# Shaping a minibinder against a MarR family regulator

The target is a MarR family DNA-binding transcriptional regulator from Novosphingobium, possibly a single domain of it: MDAYTDTEQECLRLAVALYNLRRKRDEASEMKALFGEPGWDILLDLYIAQCRRMEIQVSSVCLDAGVPSTTILRWIARLEKEGLIYRIADNADARRRYVRLTQEGHEMMRRILGELSRSAPSGVV

The starting binder has 65 residues: MPDREIRIRIARRQLEELPDEDDRRFFRRLLESFLRIGAEYKGSTTFDILFFAAQDVYRFFRSRR

Modelled complex:
């Protein structure tokens, strides 16, 4: 029963932990994010921001990941084409764009993070 | 060969490489759940995202050694 009431908090905590772990590995490893994983990083970043009610500009997405901006933009376009995220212009400056998860993208992230967190054994340790 | 098949082959090999039985059991269940989620989302990007999430788990299990 306790797991059901804590599910959304568990998802947020896990997303933060995964994002930070990936940054530490990128720093320590000679193998930067060479595997084309920026899409996962982008979704983690946006999920965290949405849970914290924060806006993220396109230029700020995964800024601390050390991935070239052209690669980030390519993945943003790909995620948008598949309906997982969308871009919206800033009212004050039409050249500045924000990026958000769609409802479908947010739900997909909840399902993924939920599966990742579900298998932690209670009382097994 | 589509990238999807290559990624499935990689994940299956990773499962066999994990020495700890509890880790193998967890990773197997995770991969099965991710295949079900992937079937509900038709885009190739969703499959890639699921694969990347599974890689975080695999690397975590390997780094504990």
């Amino acid at each position: 029963m306790d797991a059901y009431t804590d599910t959304e908090q568990e998802c947020l905590r896990l997303a933060v932990a995964l994002y930070n772990l990936r940054r530490k590995r990128d720093e320590a490893s000679e193998m930067k994010a060479l595997f084309g994983e920026p899409g996962w990083d982008i979704l983690l970043d946006l999920y965290i921001a949405q849970c914290r009610r924060m806006e993220i500009q396109v230029s700020s997405v995964c800024l601390d990941a050390g991935v070239p901006s052209t690669t980030i933009l390519r993945w943003i376009a790909r995620l948008e084409k598949e309906g997982l995220i969308y871009r919206i212009a800033d009212n004050a400056d039409a050249r500045r764009r924000y990026v958000r998860l769609t409802q479908e993208g947010h739900e997909m992230m909840r399902r993924i993070l939920g599966e990742l967190s579900r298998s932690a054994p209670s009382g097994v340790v | 060969m589509p990238d999807r098949e290559i990624r499935i082959r990689i994940a299956r090999r990773q499962l066999e490489e994990l020495p700890d039985e509890d880790d193998r059991r967890f990773f197997r269940r995770l991969l099965e759940s991710f295949l079900r989620i992937g079937a509900e989302y038709k885009g190739s990007t969703t499959f890639d995202i699921l694969f990347f999430a599974a890689q975080d788990v695999y690397r975590f299990f390997r780094s504990r050694r």

The binder's second helix lies along the target's Arg111, Ile112, Glu115 and Leu116. Its third helix crosses the target's Trp40, running from Arg78 and Glu82 to Arg22 and Arg25. All structures and binding effects here come from computation, not measurement.

Every swap is made in the binder, and each trial builds on, and is compared with, the best design so far.

## Trial 1: F34I + I37V + R59E

Problem: In helix 2, Phe34 rests on the target's Ile112 and Leu116, and Ile37 on its Arg111. In helix 3, Arg59 pairs with target Glu37 but sits near target Arg22 and Arg25. What follows from two smaller side chains and a reversed charge?

Solution: Predicted affinity is lower, and no reliable pose emerges. Lost hydrophobic packing may outweigh any relief from repulsion.

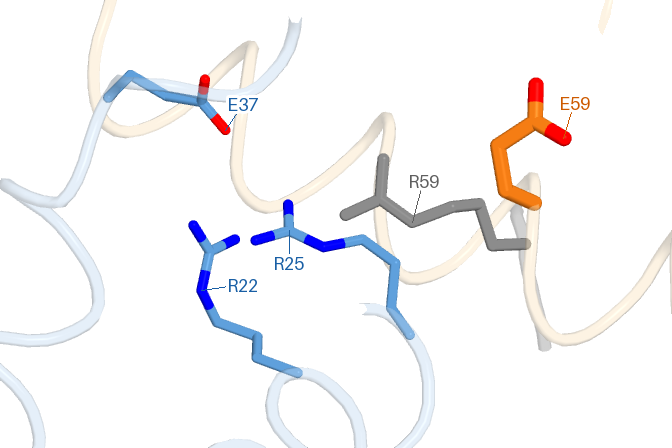
R59E beside target Arg22, Arg25 and Glu37; close-ups show old side chains in gray, new ones in orange and target residues in blue. The close-ups each come from a single predicted structure, whose polar contacts are dashed; the description keeps to bonds found in a majority of the models.

## Trial 2: E40Q + F60L

Problem: Binder Glu40 forms a salt bridge with target Arg111, while binder Phe60 grazes target Arg25. How do a neutral amide and a leucine compare?

Solution: Predicted binding is essentially unchanged, and the swaps are dropped. Gln40 hydrogen-bonds to the same arginine and Leu60 meets the target's Leu21 and Val124, suggesting some tolerance at both positions.

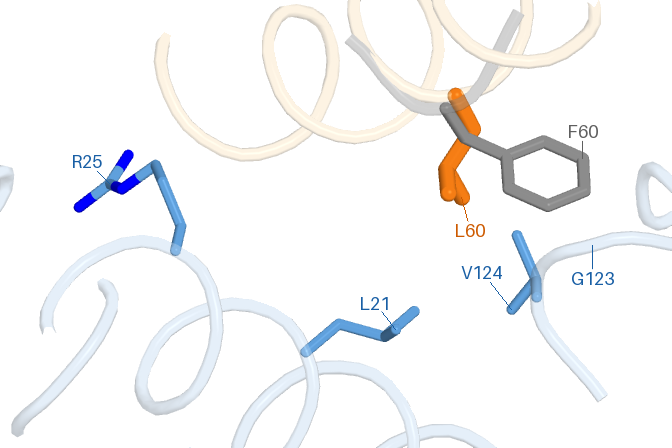
F60L with target Leu21, Arg25, Gly123 and Val124.

## Trial 3: E40R + Y41F + D48M

Problem: Binder Glu40 and Asp48 pair with target Arg111 and Arg78, respectively. The binder's loop residue Tyr41 lies on target Glu104 and Met108. What if both acids and the tyrosine hydroxyl go?

Solution: The variant ranks lower, with its placement uncertain. It gives up the salt bridges and could set arginine against arginine, both plausible costs.

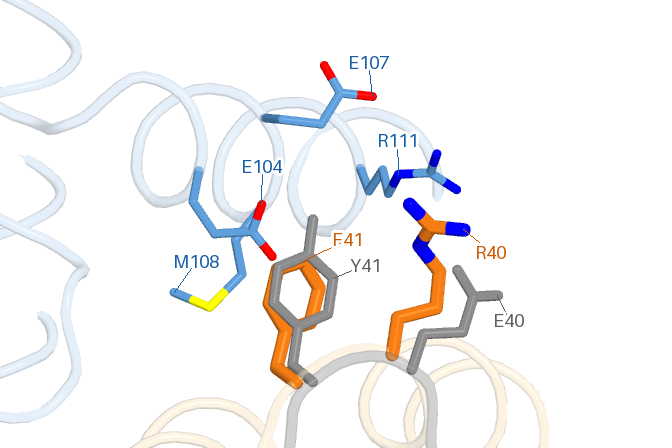
Y41F and E40R with target Glu104, Met108 and Arg111.

## Trial 4: R29Y + S33H

Problem: In helix 2, Arg29 only brushes target Ser119, and Ser33 hydrogen-bonds to target Glu115. How do rings fare here?

Solution: Predicted binding is far weaker, and the model cannot settle on a pose. Histidine may crowd the serine's spot, or the arginine's charge may matter near that glutamate.

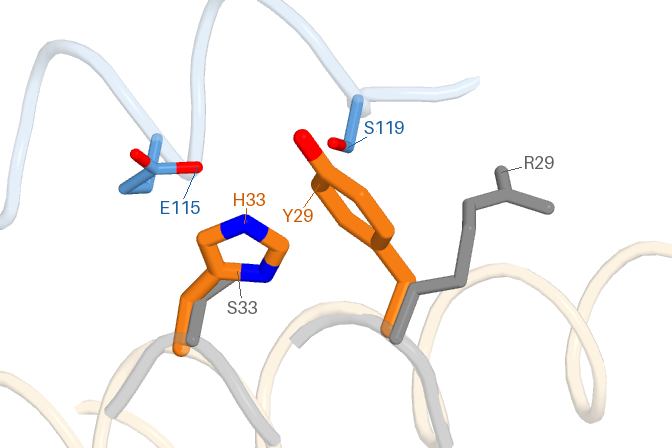
R29Y and S33H with target Glu115 and Ser119.

## Trial 5: T45R + R59W

Problem: Early in helix 3, Thr45 touches target Leu79 and hydrogen-bonds to target Glu82. Binder Arg59 lies against target Arg25 and pairs with target Glu37. What do bulkier residues do?

Solution: The pair is computed to be unfavorable and yields no dependable pose. Arginine may be too long for position 45, and tryptophan cannot form a salt bridge.

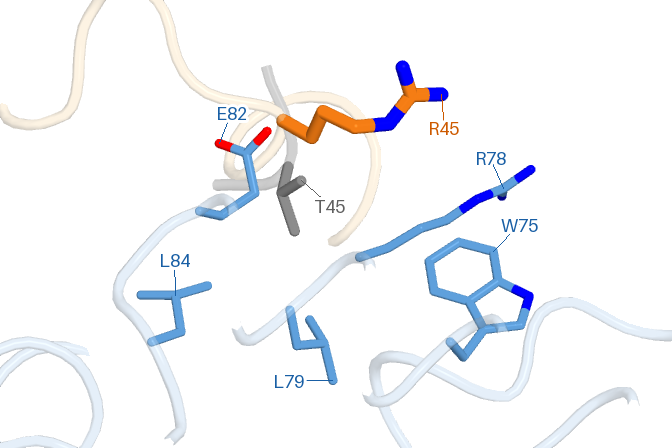
T45R with target Arg78, Leu79 and Glu82.

## Trial 6: F52L + S63E

Problem: In helix 3, Phe52 sits against the target's Glu37, Trp40 and Trp75, while Ser63 has no lasting partner. What comes of a smaller hydrophobe and an added acid?

Solution: Predicted affinity is higher, and both swaps are kept. Leu52 loses target Trp75, and Glu63 makes no steady contact. Target Glu37 now pairs with binder Arg7 instead of Arg59, and some like-charge encounters disappear, so the gain may be indirect.

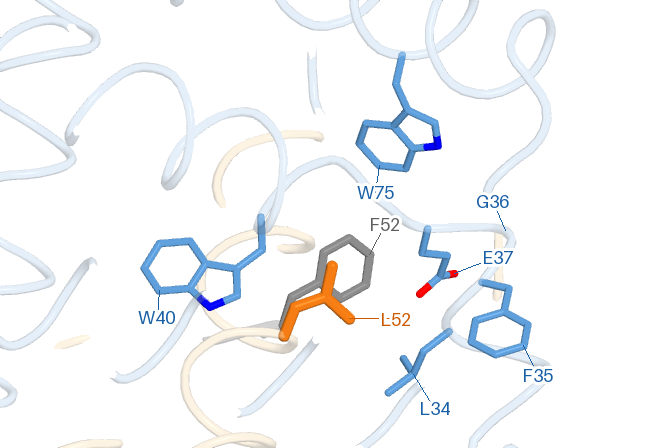
F52L with target Glu37, Trp40 and Trp75.

## Trial 7: F26Y + I37W

Problem: Binder Phe26 lies on the target's Ser119, Ala120 and Pro121, and binder Ile37 on its Arg111. What do an extra hydroxyl and a large ring bring?

Solution: Predicted binding is stronger, so both carry forward. Tyr26 keeps its packing and hydrogen-bonds to the backbone of target Leu116. Binder Trp37 spreads across target Met108, Arg111 and Ile112. Either could explain the gain, which comes despite binder Phe34 leaving target Ile112 and Leu116.

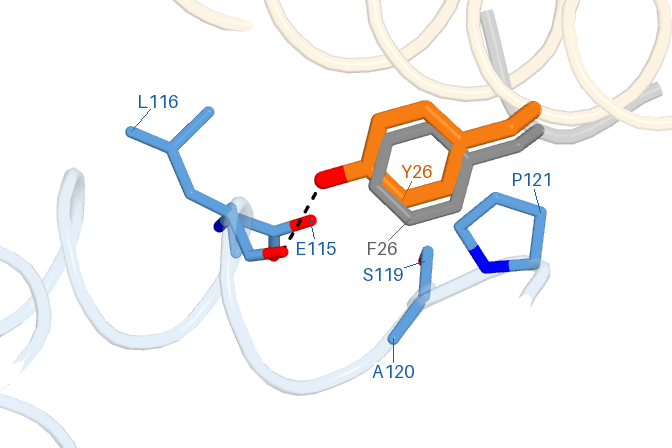
F26Y with target Leu116, Ser119, Ala120 and Pro121.

## Trial 8: F34L + I49V

Problem: Binder Phe34 now leans on target Glu115. Binder Ile49 nestles among the target's Gly39, Trp40, Leu43, Trp75 and Met108. What happens when both shrink?

Solution: This version ranks lower. Leu34 has no steady partner, and Val49 reaches only the target's Trp40 and Ile112. Thinner packing is a likely cause, though neither swap is isolated.

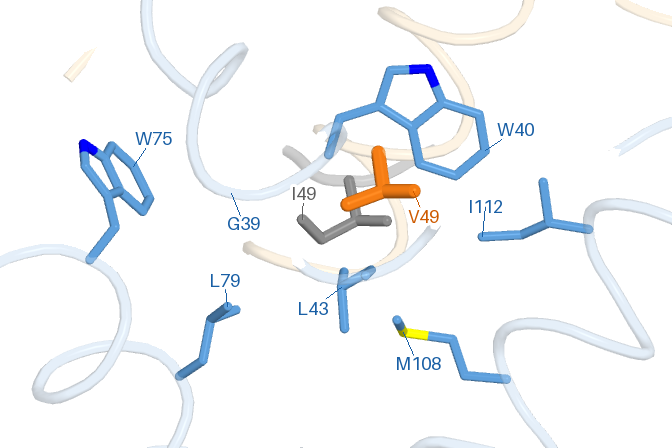
I49V with target Gly39, Trp40, Leu43 and Ile112.

## Trial 9: L50A + R59F

Problem: Binder Leu50 contacts target Ile112, and binder Arg59 lies near the target's like-charged Arg22 and Arg25. How do alanine and phenylalanine compare?

Solution: Predicted affinity is lower. Phe59 still touches target Arg25, without the repulsion, but Ala50 hardly reaches target Ile112. That lost hydrophobic contact may be the cost.

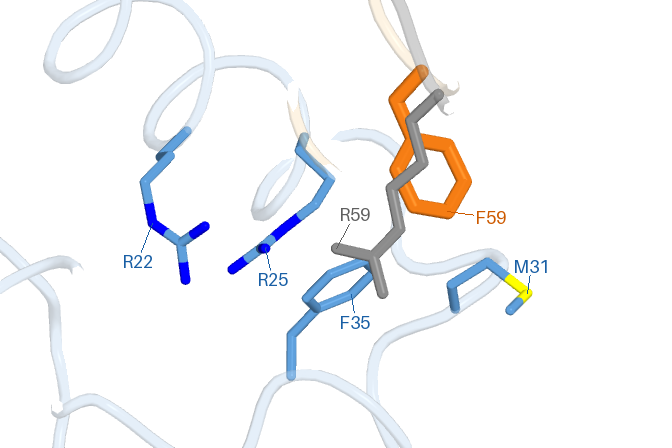
R59F with target Arg22 and Arg25.

## Trial 10: L52F + E63Q

Problem: Binder Leu52 touches target Glu37 and Trp40, and binder Glu63 by now forms a salt bridge with target Arg25. What if the ring returns and the acid becomes an amide?

Solution: Predicted binding is much weaker. Phe52 regains target Trp75, but Gln63 has no steady contact, and binder Arg7 loses target Glu37. The salt bridges seem to be worth more than the ring.

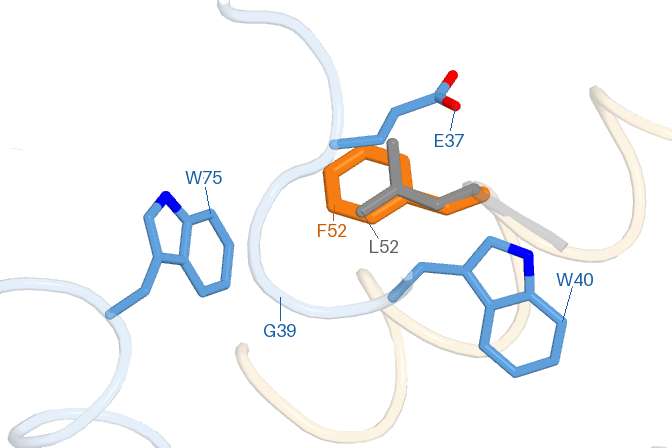
L52F with target Glu37, Trp40 and Trp75.

## Trial 11: D22L + Y26E + L30R

Problem: In helix 2, Asp22 skims target Pro121, Tyr26 holds the target's Leu116 backbone and Ser119 to Pro121, and Leu30 covers target Glu115 and Leu116. What does rearranging the charges do?

Solution: The design ranks far lower, with no trustworthy pose. Charges at binder positions 26 and 30 probably suit this largely nonpolar patch poorly.

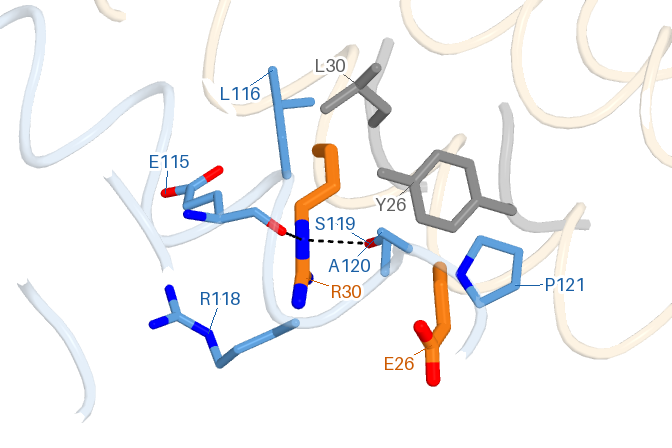
L30R and Y26E with target Glu115, Leu116, Ser119 and Pro121.

## Trial 12: R29E + F34D

Problem: Binder Arg29 grazes target Ser119, and binder Phe34 rests on target Glu115. How do acids fare in their place?

Solution: They are computed to be strongly unfavorable, leaving the pose unresolved. Both could repel target Glu115, and aspartate offers little hydrophobic surface.

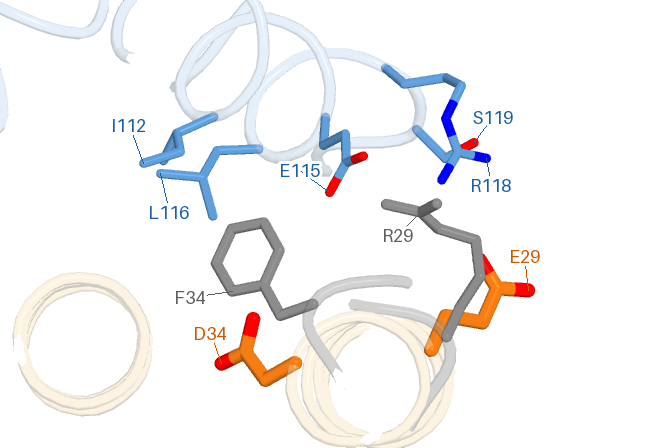
F34D and R29E with target Ile112, Glu115, Leu116 and Ser119.

## Trial 13: R7K + T45A

Problem: Arg7, in helix 1, pairs with target Glu37. Binder Thr45 now hydrogen-bonds to target Arg78 and touches target Glu82. What do these two shorter residues change?

Solution: Predicted binding is weaker. Ala45 stays on target Glu82, with a backbone hydrogen bond, but Lys7 loses the salt bridge. Lysine's shorter reach may be responsible.

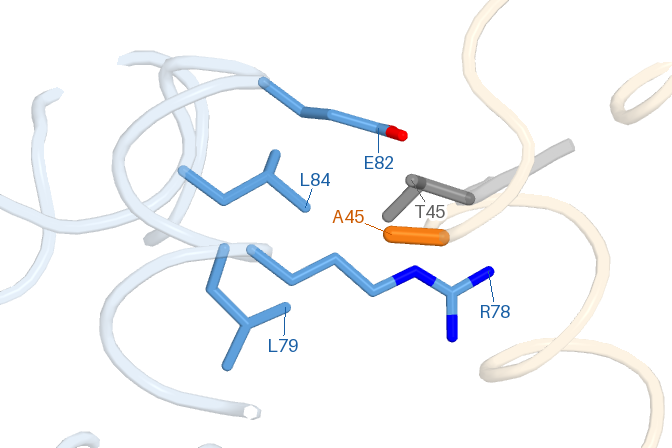
T45A with target Arg78 and Glu82.

## Trial 14: D23W + A53L

Problem: Binder Asp23 barely meets target Pro121, while binder Ala53 sits against target Trp40. What does added bulk achieve?

Solution: Predicted affinity is far lower, and no convincing pose appears. Leucine may not fit against the target's tryptophan, although the binder's new Trp23 could also be responsible.

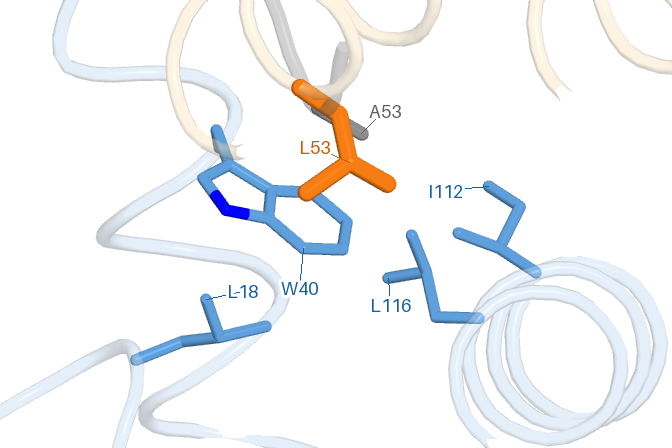
A53L with target Leu18, Trp40, Ile112 and Leu116.

## Trial 15: W37I + I49V + L52E

Problem: Binder Trp37 covers target Met108, Arg111 and Ile112. Binder Ile49 and Leu52 both touch target Trp40, with Leu52 also beside target Glu37. What follows from trimming two residues and charging the third?

Solution: The combination ranks higher and becomes the best design so far. Glu52 keeps its packing and gains a salt bridge to target Arg22, while Val49 sits on target Gly39, Trp40 and Leu43. With Ile37 back, binder Phe34 returns to target Ile112 and Leu116. The new charge pair and restored packing may both help.

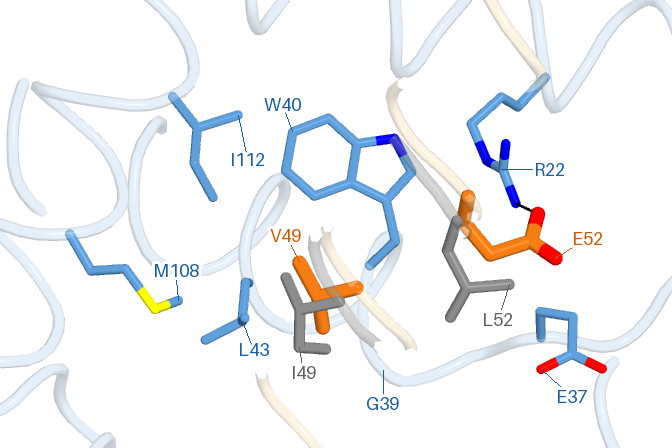
I49V and L52E with target Arg22, Glu37, Trp40 and Leu43.

## Trial 16: F34I + Y41L + V57A

Problem: Binder Phe34 covers target Ile112 and Leu116, Tyr41 lies on target Glu104 and Met108, and Val57 brushes target Leu116. What if all three get smaller?

Solution: Predicted binding is much weaker, and the placement becomes unreliable. Removing the rings probably strips away useful packing.

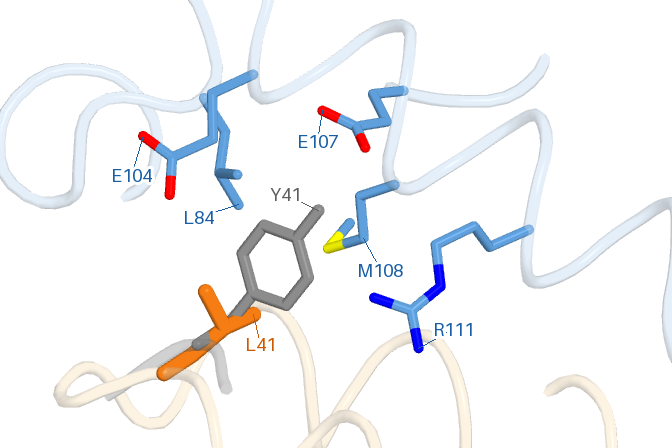
Y41L, with the variant laid onto the earlier design's pose, beside target Leu84, Glu104 and Met108.

## Trial 17: V49I + F61S

Problem: Binder Val49 touches target Gly39, Trp40 and Leu43. Late in helix 3, Phe61 meets target Pro121 and Val124. How do a larger branch and a small polar residue compare?

Solution: Predicted affinity is lower. Ile49 keeps target Trp40 and Leu43, but Ser61 holds nothing steadily, making the missing ring the likelier cause.

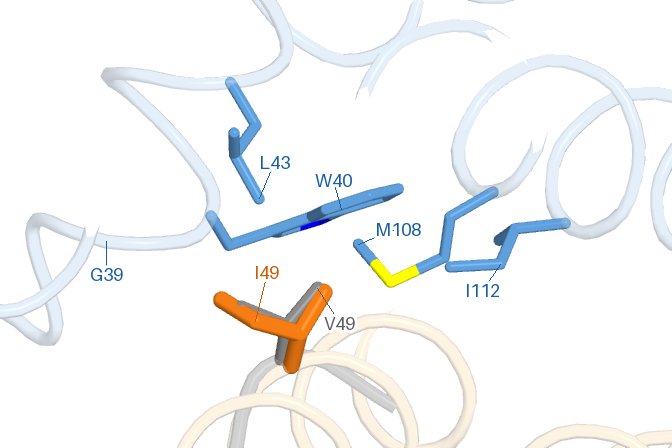
V49I with target Gly39, Trp40 and Leu43.

## Trial 18: R29I + F61M

Problem: Binder Arg29 now forms a salt bridge with target Glu115 and hydrogen-bonds to the target backbone there and at Arg118. Binder Phe61 rests on target Pro121 and Val124. What do isoleucine and methionine offer?

Solution: The variant ranks far lower. Ile29 merely grazes target Ser119, and Met61 scarcely reaches target Pro121. Losing both the polar network and the ring's packing probably explains it.

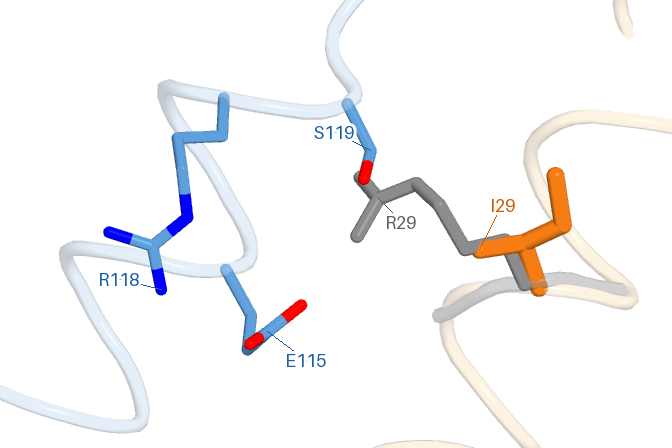
R29I with target Glu115, Arg118 and Ser119.

## Trial 19: L30V + T45A + T46A

Problem: Binder Leu30 covers target Glu115 and Leu116. Thr45 touches target Trp75 and Leu79 and hydrogen-bonds to target Glu82, while Thr46 meets target Met108. What does shortening all three do?

Solution: The set is computed to be favorable and is kept. Val30 retains target Leu116, Ala45 meets target Arg78 and keeps the backbone bond to Glu82, and Ala46 makes only faint contacts. Binder Tyr26, Arg29 and Phe34 gain packing, so the helices may settle better, but the contacts give no clear explanation.

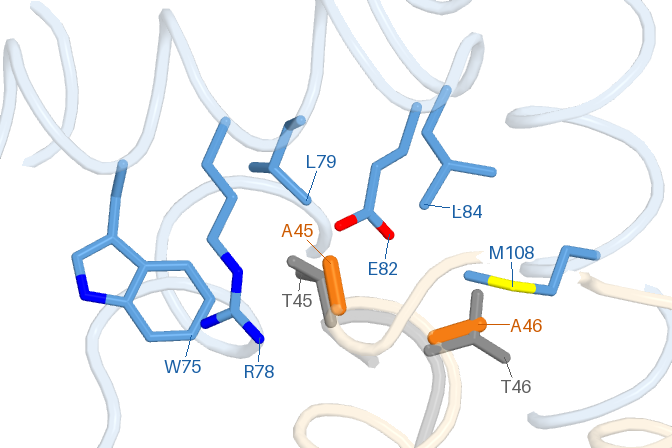
T45A and T46A with target Arg78, Glu82, Leu84 and Met108.

## What this target wants

The best design overall comes from trial 19: MPDREIRIRIARRQLEELPDEDDRRYFRRVLESFLRIGAEYKGSAAFDVLFEAAQDVYRFFRERR

It carries F26Y + L30V + T45A + T46A + I49V + F52E + S63E, ranks far higher than the start, and has a confidently predicted interface.

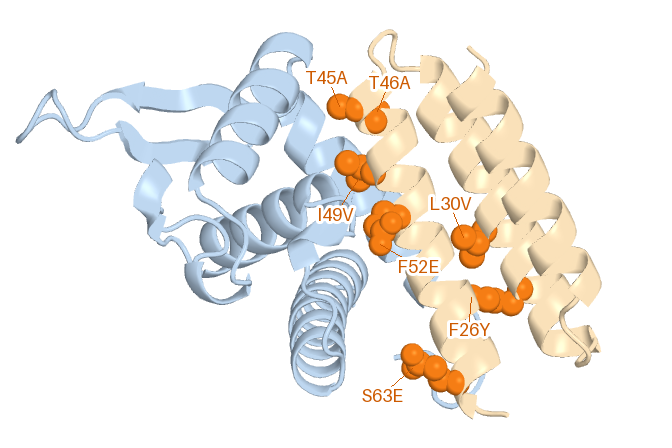
The final complex, with the target pale blue, the binder pale orange and side chains that differ from the start as orange spheres.

Because swaps came in groups, the preferences of single positions are inferences. The predictions favor binder rings at Tyr26, Phe34, Tyr41 and Phe61, with Val30, Ile37 and Leu50 adding hydrophobic cover along the target's helix from Arg111 to Leu116. They favor compact residues at Ser33, Ala45, Val49 and Ala53, the last two against target Trp40.

They also favor matched charges. Binder Glu52, Asp56 and Glu63 face target Arg22 and Arg25, Asp48 meets target Arg78, and Glu40, or possibly a glutamine, meets target Arg111. Binder Arg7 and Arg29 pair with target Glu37 and Glu115, respectively.

The predictions argue against losing those four rings, adding bulk at binder positions 33, 45 or 53, and putting charges at 26, 30 or 34. Every variant replacing binder Arg29 or Arg59 also ranks lower, so a nearby like charge is not reason enough to remove a residue.